The target is a DJ-1/PfpI domain-containing protein from a Thorarchaeota archaeon, and the sequence used here may be just one domain of it.

Target sequence: MKSYVFLYDKFADFEIAPLLLFLREKTEIVTFSFERGIQKSEEQLKIVVDKALNEVNPDEIDLLIIPGGDPEPYKEHRDLHNLLKIIHQRGTIIAAICGGPGFLAHAGLLKGLRIAHGYAPEDAHRVFCDSIITDEDVVIEGNIITARGQAFAEFAVTVYQELGFFSNEQEALDTLDWLKNKR

The starting design, a minibinder of 70 residues: MSAVEEVASQFDLASLDDAEIEELVSLVLEVAPDRAENRGLLHIVNESDLAPETARKIRRAYHRQLAAQR

The two are predicted to dock like this:
Amino acid sequence: MKSYVFLYDKFADFEIAPLLLFLREKTEIVTFSFERGIQKSEEQLKIVVDKALNEVNPDEIDLLIIPGGDPEPYKEHRDLHNLLKIIHQRGTIIAAICGGPGFLAHAGLLKGLRIAHGYAPEDAHRVFCDSIITDEDVVIEGNIITARGQAFAEFAVTVYQELGFFSNEQEALDTLDWLKNKR
Amino acid sequence: MSAVEEVASQFDLASLDDAEIEELVSLVLEVAPDRAENRGLLHIVNESDLAPETARKIRRAYHRQLAAQR
């Protein structure tokens, strides 16, 4: 199984790190961006990208992860919109955190859905005008999972759970407690 | 008319119990070992008017059984 991670300029690496920690045991982690090369995270880490956008085969994607950052510079990117639509239509889980849901909104994939996000309130009303903005930390709508940026522990556990990788609900709860240092 | 669609049509997706969900997924992965083809189950689940819990259980079983084939 392969987990694809979309890296873009100044993505928030901390928001996806706990999820990647869990996924490494069950899936191969593949990074992609608009182009091959190096993407710099908001935290200033330099990540070598495995694939360019045009090298991504949707048939190989078992999970798509969209980290936080600022999607607005890319809102008109048609090849990205097309890829997101194909992945969504195939029923592949798409997990987007903080600003990451903005890519899905700009691709028209959040119409009528309940969502969580990390946009400022004034920007959220514009970007997610066709969605039902919730106060929930993590929201599941079909094969789309959205989360608030500060809920990165809950996001990691929820995505791993939705892939069926916990044996039971108690294991998921224990794992969340471990991430939060609650024993 | 895919092999995945034929297998899925043999089940009443709205009324599956947990054992039937495991059986459905196991049969799909057997008749369609190629990931591009067996992913058709996820598309069927998305296009079906299923209870959210049933849809989530099928997706969880699919990914779990797929991961176990390594």

The site combines the target's acidic D59, D62 and E162, a stretch from Q89 to I93, and nonpolar side chains such as M1, L163 and F165. The binder faces it with its third and fourth helices. Nothing here is measured in an experiment: all structures and binding effects are computational predictions. Each step mutates the template, meaning the best design so far, and is compared with it.

What happens with R to L at position 39 and R to V at position 64? The pair scores below the template. In the binder's third helix, R39 forms a salt bridge with the target's D62, hydrogen bonds to the backbone of D59 and I61, and rests against R90. Leucine cannot make those polar links, and the binder shifts to another pose, with L39 against the target's E162. Position 64, in the fourth helix, touches only lightly before and after, so the loss of R39 is the likelier cause.

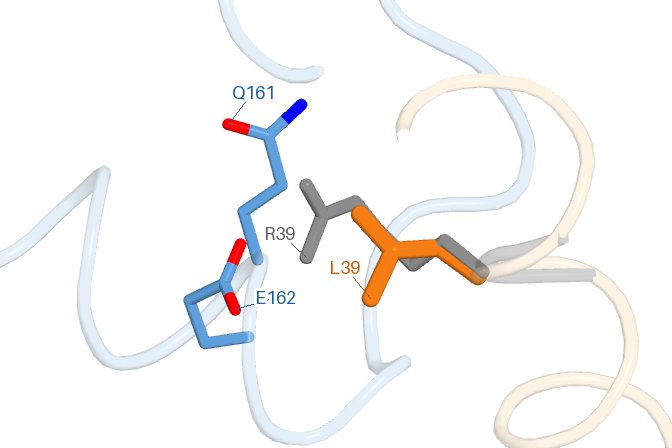
R to L at position 39 near the target's Q161 and E162, with the binders overlaid, the old side chain gray, the new one orange and target residues blue. In every panel, a dashed line is a polar contact in that particular model; some don't hold up in repeat predictions, and the text doesn't count them.

How does R to I at position 35 fare alongside R to E at position 39? The calculation strongly disfavors it and finds no reliable pose. Both arginines form salt bridges with the target's D62. Isoleucine removes one charge and glutamate reverses the other, which plausibly turns attraction into repulsion.

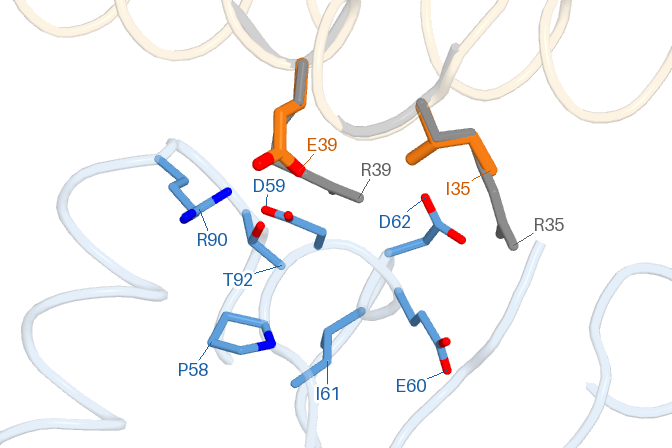
An overlay of R to I at position 35 and R to E at position 39 near the target's D59, D62 and R90.

And if R to E at position 39 comes with R to H at position 56? This scores far below the template, again without a dependable pose. The binder's R56, in the fourth helix, pairs with the target's E162, and a mostly neutral histidine is a poor substitute in a salt bridge. Charge pairing is disturbed on both helices, so neither mutation can be blamed alone.

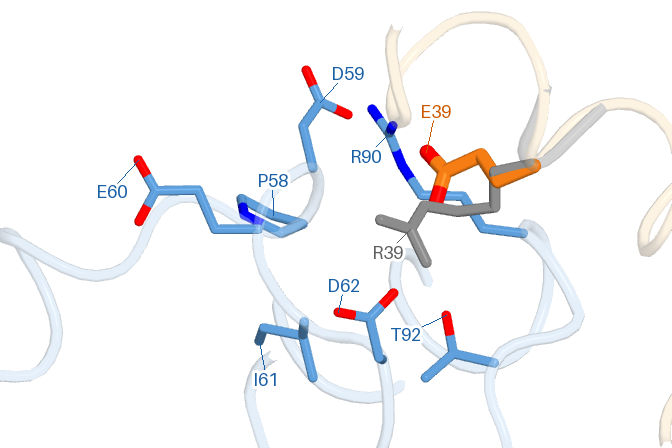
An overlay of R to E at position 39 near the target's D59, I61, D62 and R90.

What about R to Q at position 59 with R to M at position 60? The variant scores about level with the template, which is retained. The binder's R59 hydrogen bonds to the target's G142 backbone, while R60 bonds to the Q161 backbone and pairs with E162. The variant docks differently, with Q59 bonding to the target's D62 backbone and M60 lying on R90 and G91. The tie therefore says little about what these arginines contribute in the original pose.

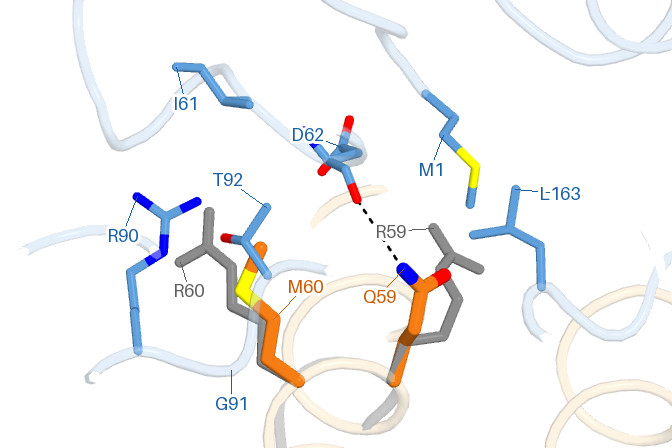
An overlay of R to Q at position 59 and R to M at position 60 near the target's D62, R90 and G91.

What comes of R to N at position 39 and H to Y at position 63? The calculation favors the pair, and it becomes the template. N39 trades arginine's links around the target's D62 for a hydrogen bond to R90. Y63 keeps histidine's packing on the target's M1, I93 and L163, and adds contact with D62 and hydrogen bonds to the backbone of D62 and I93. Elsewhere, the binder's L42 gains contact with T92, and R60 loses its bond to Q161. Tyrosine seems well suited to a nonpolar patch edged by backbone groups, though the two mutations cannot be credited separately.

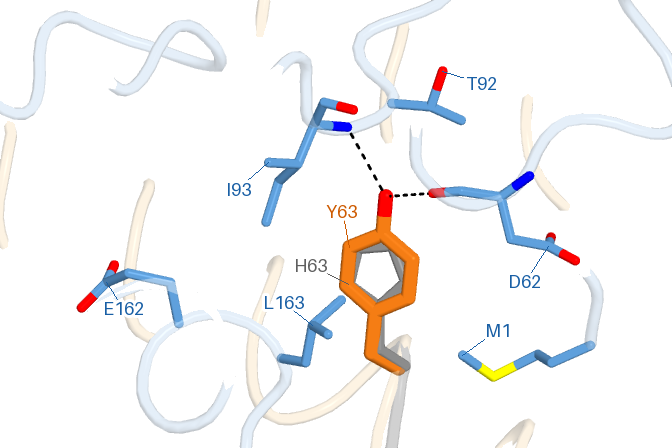
H to Y at position 63 among the target's M1, D62, I93 and L163.

How does the design respond to A to M at position 36? It scores below the template. The binder's A36, in the third helix, sits against the target's D59, whereas M36 meets Q161 in a changed pose. A longer side chain may not fit where the helix approaches so closely.

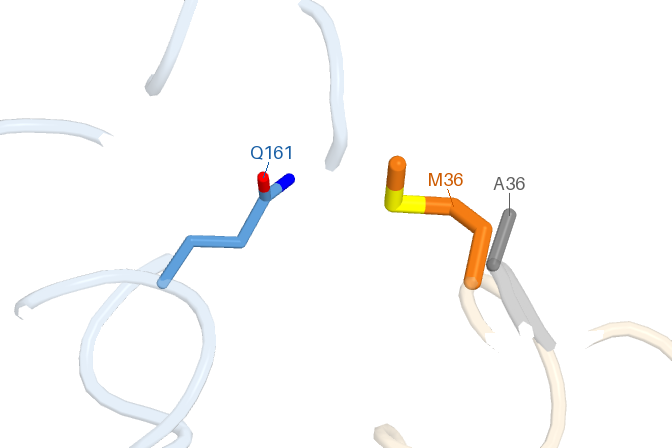
An overlay of A to M at position 36 beside the target's Q161.

What follows from R to W at position 56 and A to L at position 67? The variant is heavily disfavored, and its placement is uncertain. In the template, R56 lies on the target's I140 and pairs with E162, while A67, near the binder's C-terminus, touches F165. Tryptophan gives up the charge and both mutations add bulk, so either could be responsible.

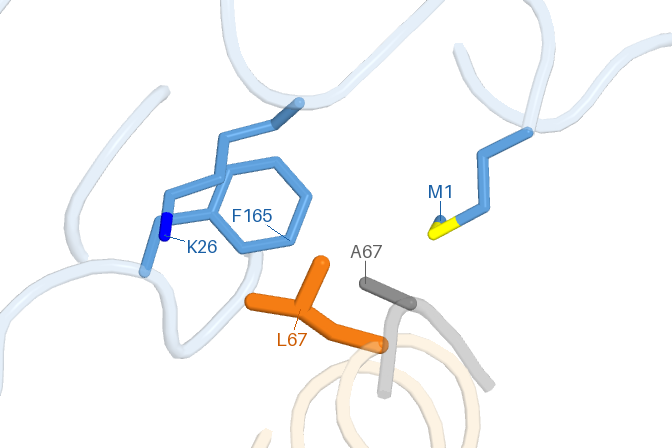
A to L at position 67 near the target's M1, K26 and F165.

Where do A to Y at position 36 and Y to V at position 63 lead? They score far below the template. The binder moves, taking position 36 from the target's D59 to Q161 and E169. V63 touches I93 and N143 but lacks tyrosine's backbone hydrogen bonds and its packing on M1 and L163. Crowding at one position and lost reach at the other may both contribute.

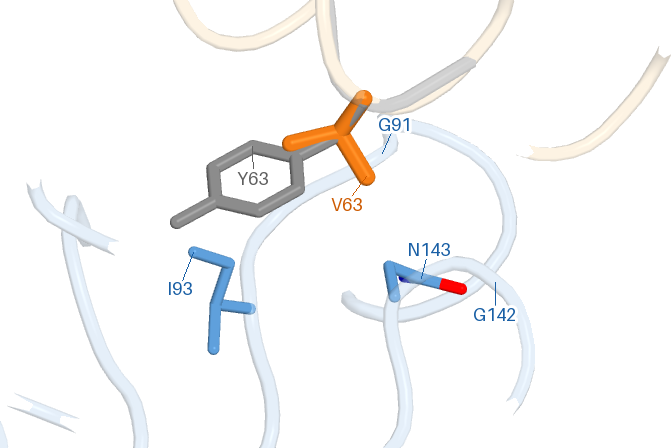
An overlay of Y to V at position 63 near the target's I93, G142 and N143.

What does R to K at position 64 do? The calculation is essentially indifferent, and the template stays. The binder's R64 rests on the target's G164, while K64 only grazes L163, G164 and F165. With no salt bridge to preserve, either basic residue appears to serve.

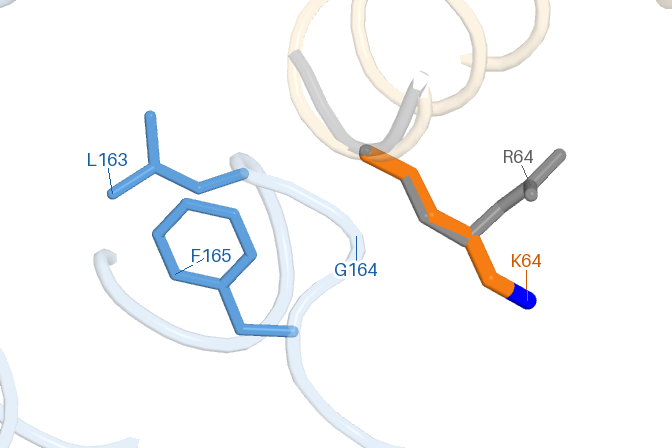
R to K at position 64 beside the target's L163, G164 and F165.

What is the effect of N to S at position 38 and N to S at position 46? Together they score above the template and are carried forward. Position 38 has no lasting target contact in either form. N46 bonds to the target's H88 backbone and lies on G91, while the shorter S46 just brushes Q89 and G91. Elsewhere, the binder's N39 gains a hydrogen bond to D62 and R59 a salt bridge with E162, as R56 leaves I140 and R64 leaves G164. The mutated residues' own contacts do not explain the gain, which may come from a small resettling of the helices.

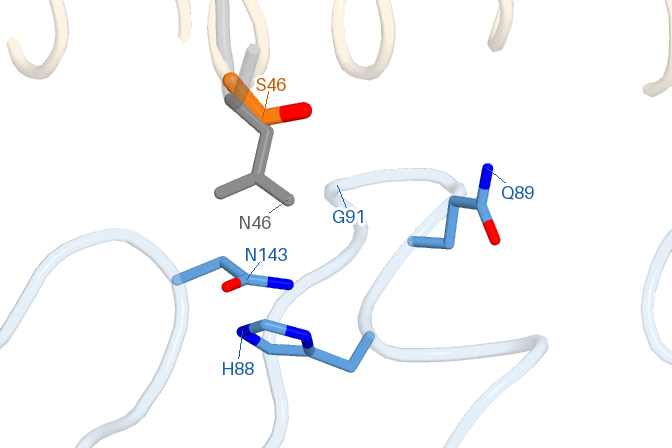
N to S at position 46 near the target's H88, Q89 and G91.

How does R to H at position 56 do on its own? It is strongly disfavored by the calculation. H56 touches the target's I140 and E162 and hydrogen bonds to the latter, but the salt bridge is gone. The binder also loses the bonds from N39 to D62 and from R59 to G142. A hydrogen bond apparently cannot stand in for the charge pair.

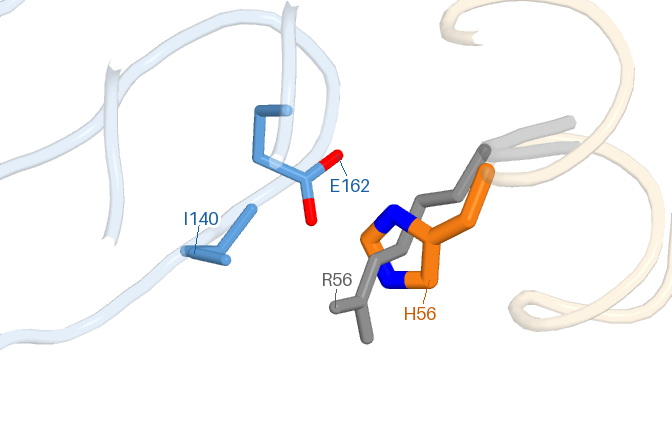
R to H at position 56 beside the target's I140 and E162.

What about Y to W at position 63? This scores far below the template, with no trustworthy pose. Y63 nestles among the target's M1, I93 and L163 while bonding to the backbone of D62 and I93. Tryptophan is wider and has no hydroxyl, so the patch probably needs tyrosine's shape and bonding, beyond mere aromatic surface.

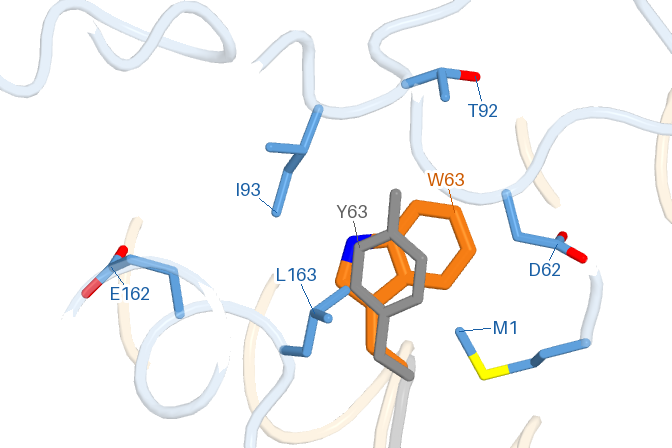
Y to W at position 63 among the target's M1, D62, I93 and L163.

What happens with R to K at position 59? The calculation disfavors it by a wide margin. The binder's R59 lies on the target's I93, bonds to the G142 backbone and pairs with E162. K59 only skims G142 and N143, and the binder's N39 loses its bond to D62. In this pose, arginine's branched tip seems to join partners that lysine's single amine cannot. The earlier tie involving glutamine here came with a second mutation and a different pose.

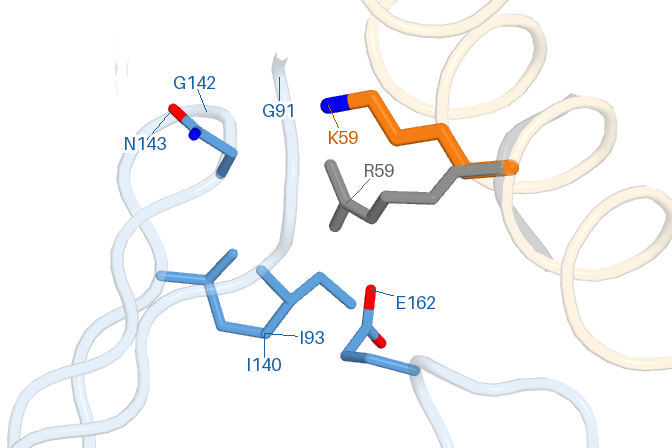
R to K at position 59 near the target's I93, G142, N143 and E162.

How does L to D at position 42 turn out? It falls far below the template. The binder's L42 covers the target's G91 and T92, whereas D42 touches R90 without forming a salt bridge. The binder's R59 gains contact with N143 but loses its pairing with E162, and the bonds from N39 to D62 and from H43 to the R90 backbone disappear. A short, charged group likely makes a poor cover for this uncharged surface.

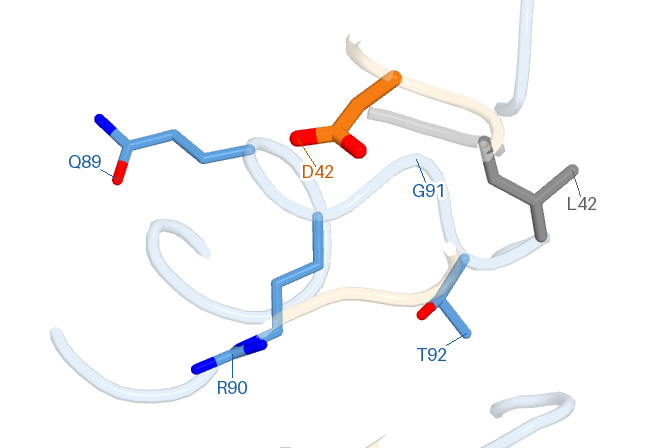
L to D at position 42 beside the target's R90, G91 and T92.

What does R to M at position 56 bring? The mutation is heavily disfavored. Methionine is long and flexible like arginine but neutral, and it hardly reaches the target's E162. With no other contact changes noted, the missing salt bridge is the simplest explanation.

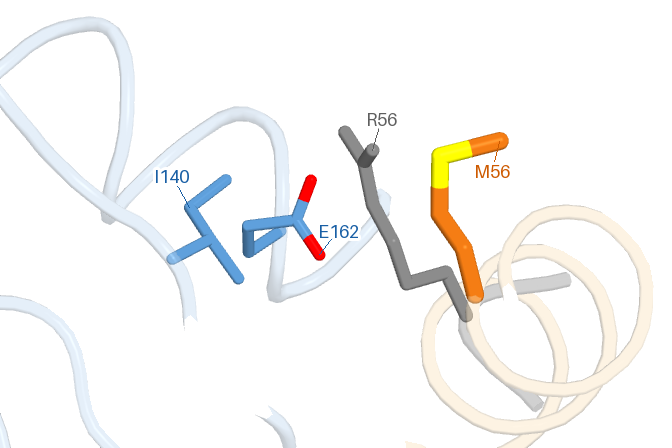
R to M at position 56 near the target's I140 and E162.

And R to E at position 56 together with R to Q at position 60? The pair scores far below the template, and no convincing pose emerges. Both arginines pair with the target's E162, and R60 also rests on G164. The mutations remove both salt bridges and introduce a negative charge that probably repels E162.

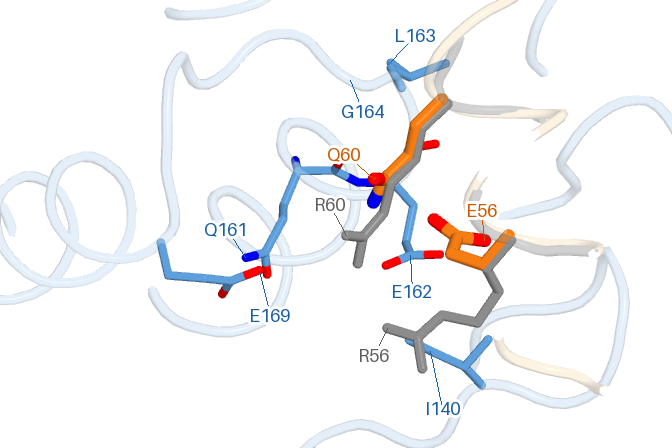
An overlay of R to E at position 56 and R to Q at position 60 near the target's E162, G164 and E169.

What comes of R to K at position 56 with A to V at position 67? The calculation strongly disfavors the combination. K56 keeps the positive charge, yet touches the target's E162 without a salt bridge. V67 adds the target's M1 and K26 to alanine's contact with F165, while the binder's L66 loses M1 and R59 loses its pairing with E162. Lysine's shorter reach or valine's extra bulk could each be at fault.

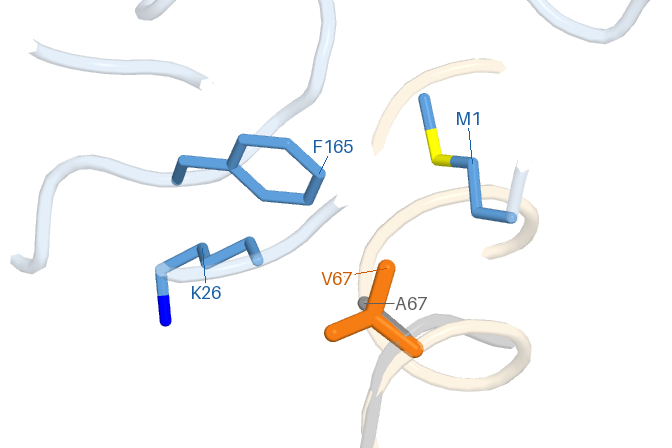
A to V at position 67 near the target's M1, K26 and F165.

How does R to N at position 35 fare? It scores above the template and replaces it. The binder's R35 pairs with the target's D62 and bonds to the E60 backbone, while N35 sits against D62 and hydrogen bonds to it. The binder's N39 gains contact with T92, and R64 settles on G164 with a backbone hydrogen bond to L163. The shorter polar side chain may allow a closer fit that outweighs the lost salt bridge.

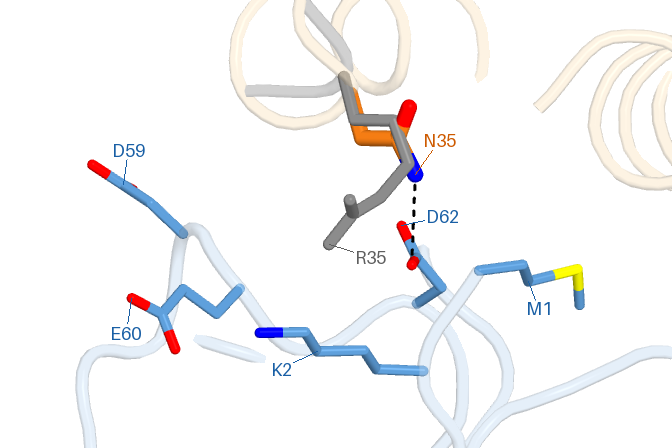
R to N at position 35 near the target's D59, E60 and D62.

Which design comes out best overall? It is this latest template, which carries N35, S38, N39, S46 and Y63. It scores far above the starting design, and its interface is predicted with confidence.

Its sequence: MSAVEEVASQFDLASLDDAEIEELVSLVLEVAPDNAESNGLLHIVSESDLAPETARKIRRAYYRQLAAQR

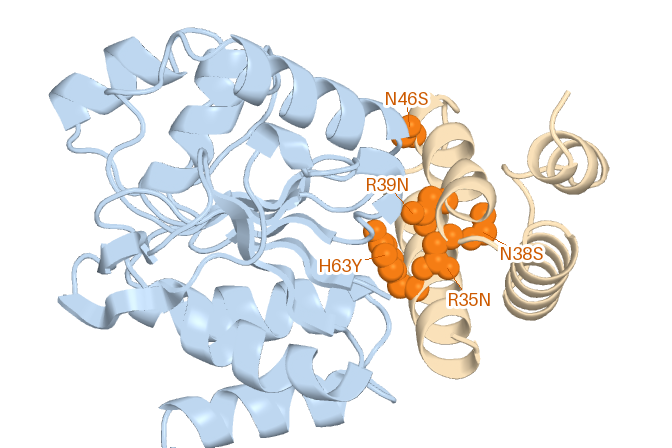
The whole final complex, with the target pale blue, the binder pale orange and the side chains that differ from the start shown as orange spheres.

What, then, does this target want from a binder? On the fourth helix, the predictions favor arginines facing the target's E162. The evidence is firmest for R56, where every replacement tried scores far lower, and for R59, where lysine is a poor substitute. The binder's R60 pairs with both E162 and E169 but is never tested alone. Position 63 favors tyrosine, which packs among the target's M1, I93 and L163 and bonds to nearby backbone. The binder's L66 and A67 cover M1 and F165, while position 64 accepts arginine or lysine.

On the third helix, the predictions favor short, neutral hydrogen bonders toward the target's D62, namely N35 and N39, with only the former tested alone. They also favor a small residue at position 36 and nonpolar L42 over the target's G91 and T92. The binder's H43 holds Q89 and R90 but is never varied, and S38 and S46 are favored only as a pair.

The calculations argue against an acidic residue at binder position 42, bulk at 36, tryptophan at 63 and loss of the salt bridge at 56. Acids at 39 or 56, valine at 63 and larger residues at 67 also look best avoided, though each appears only alongside another mutation.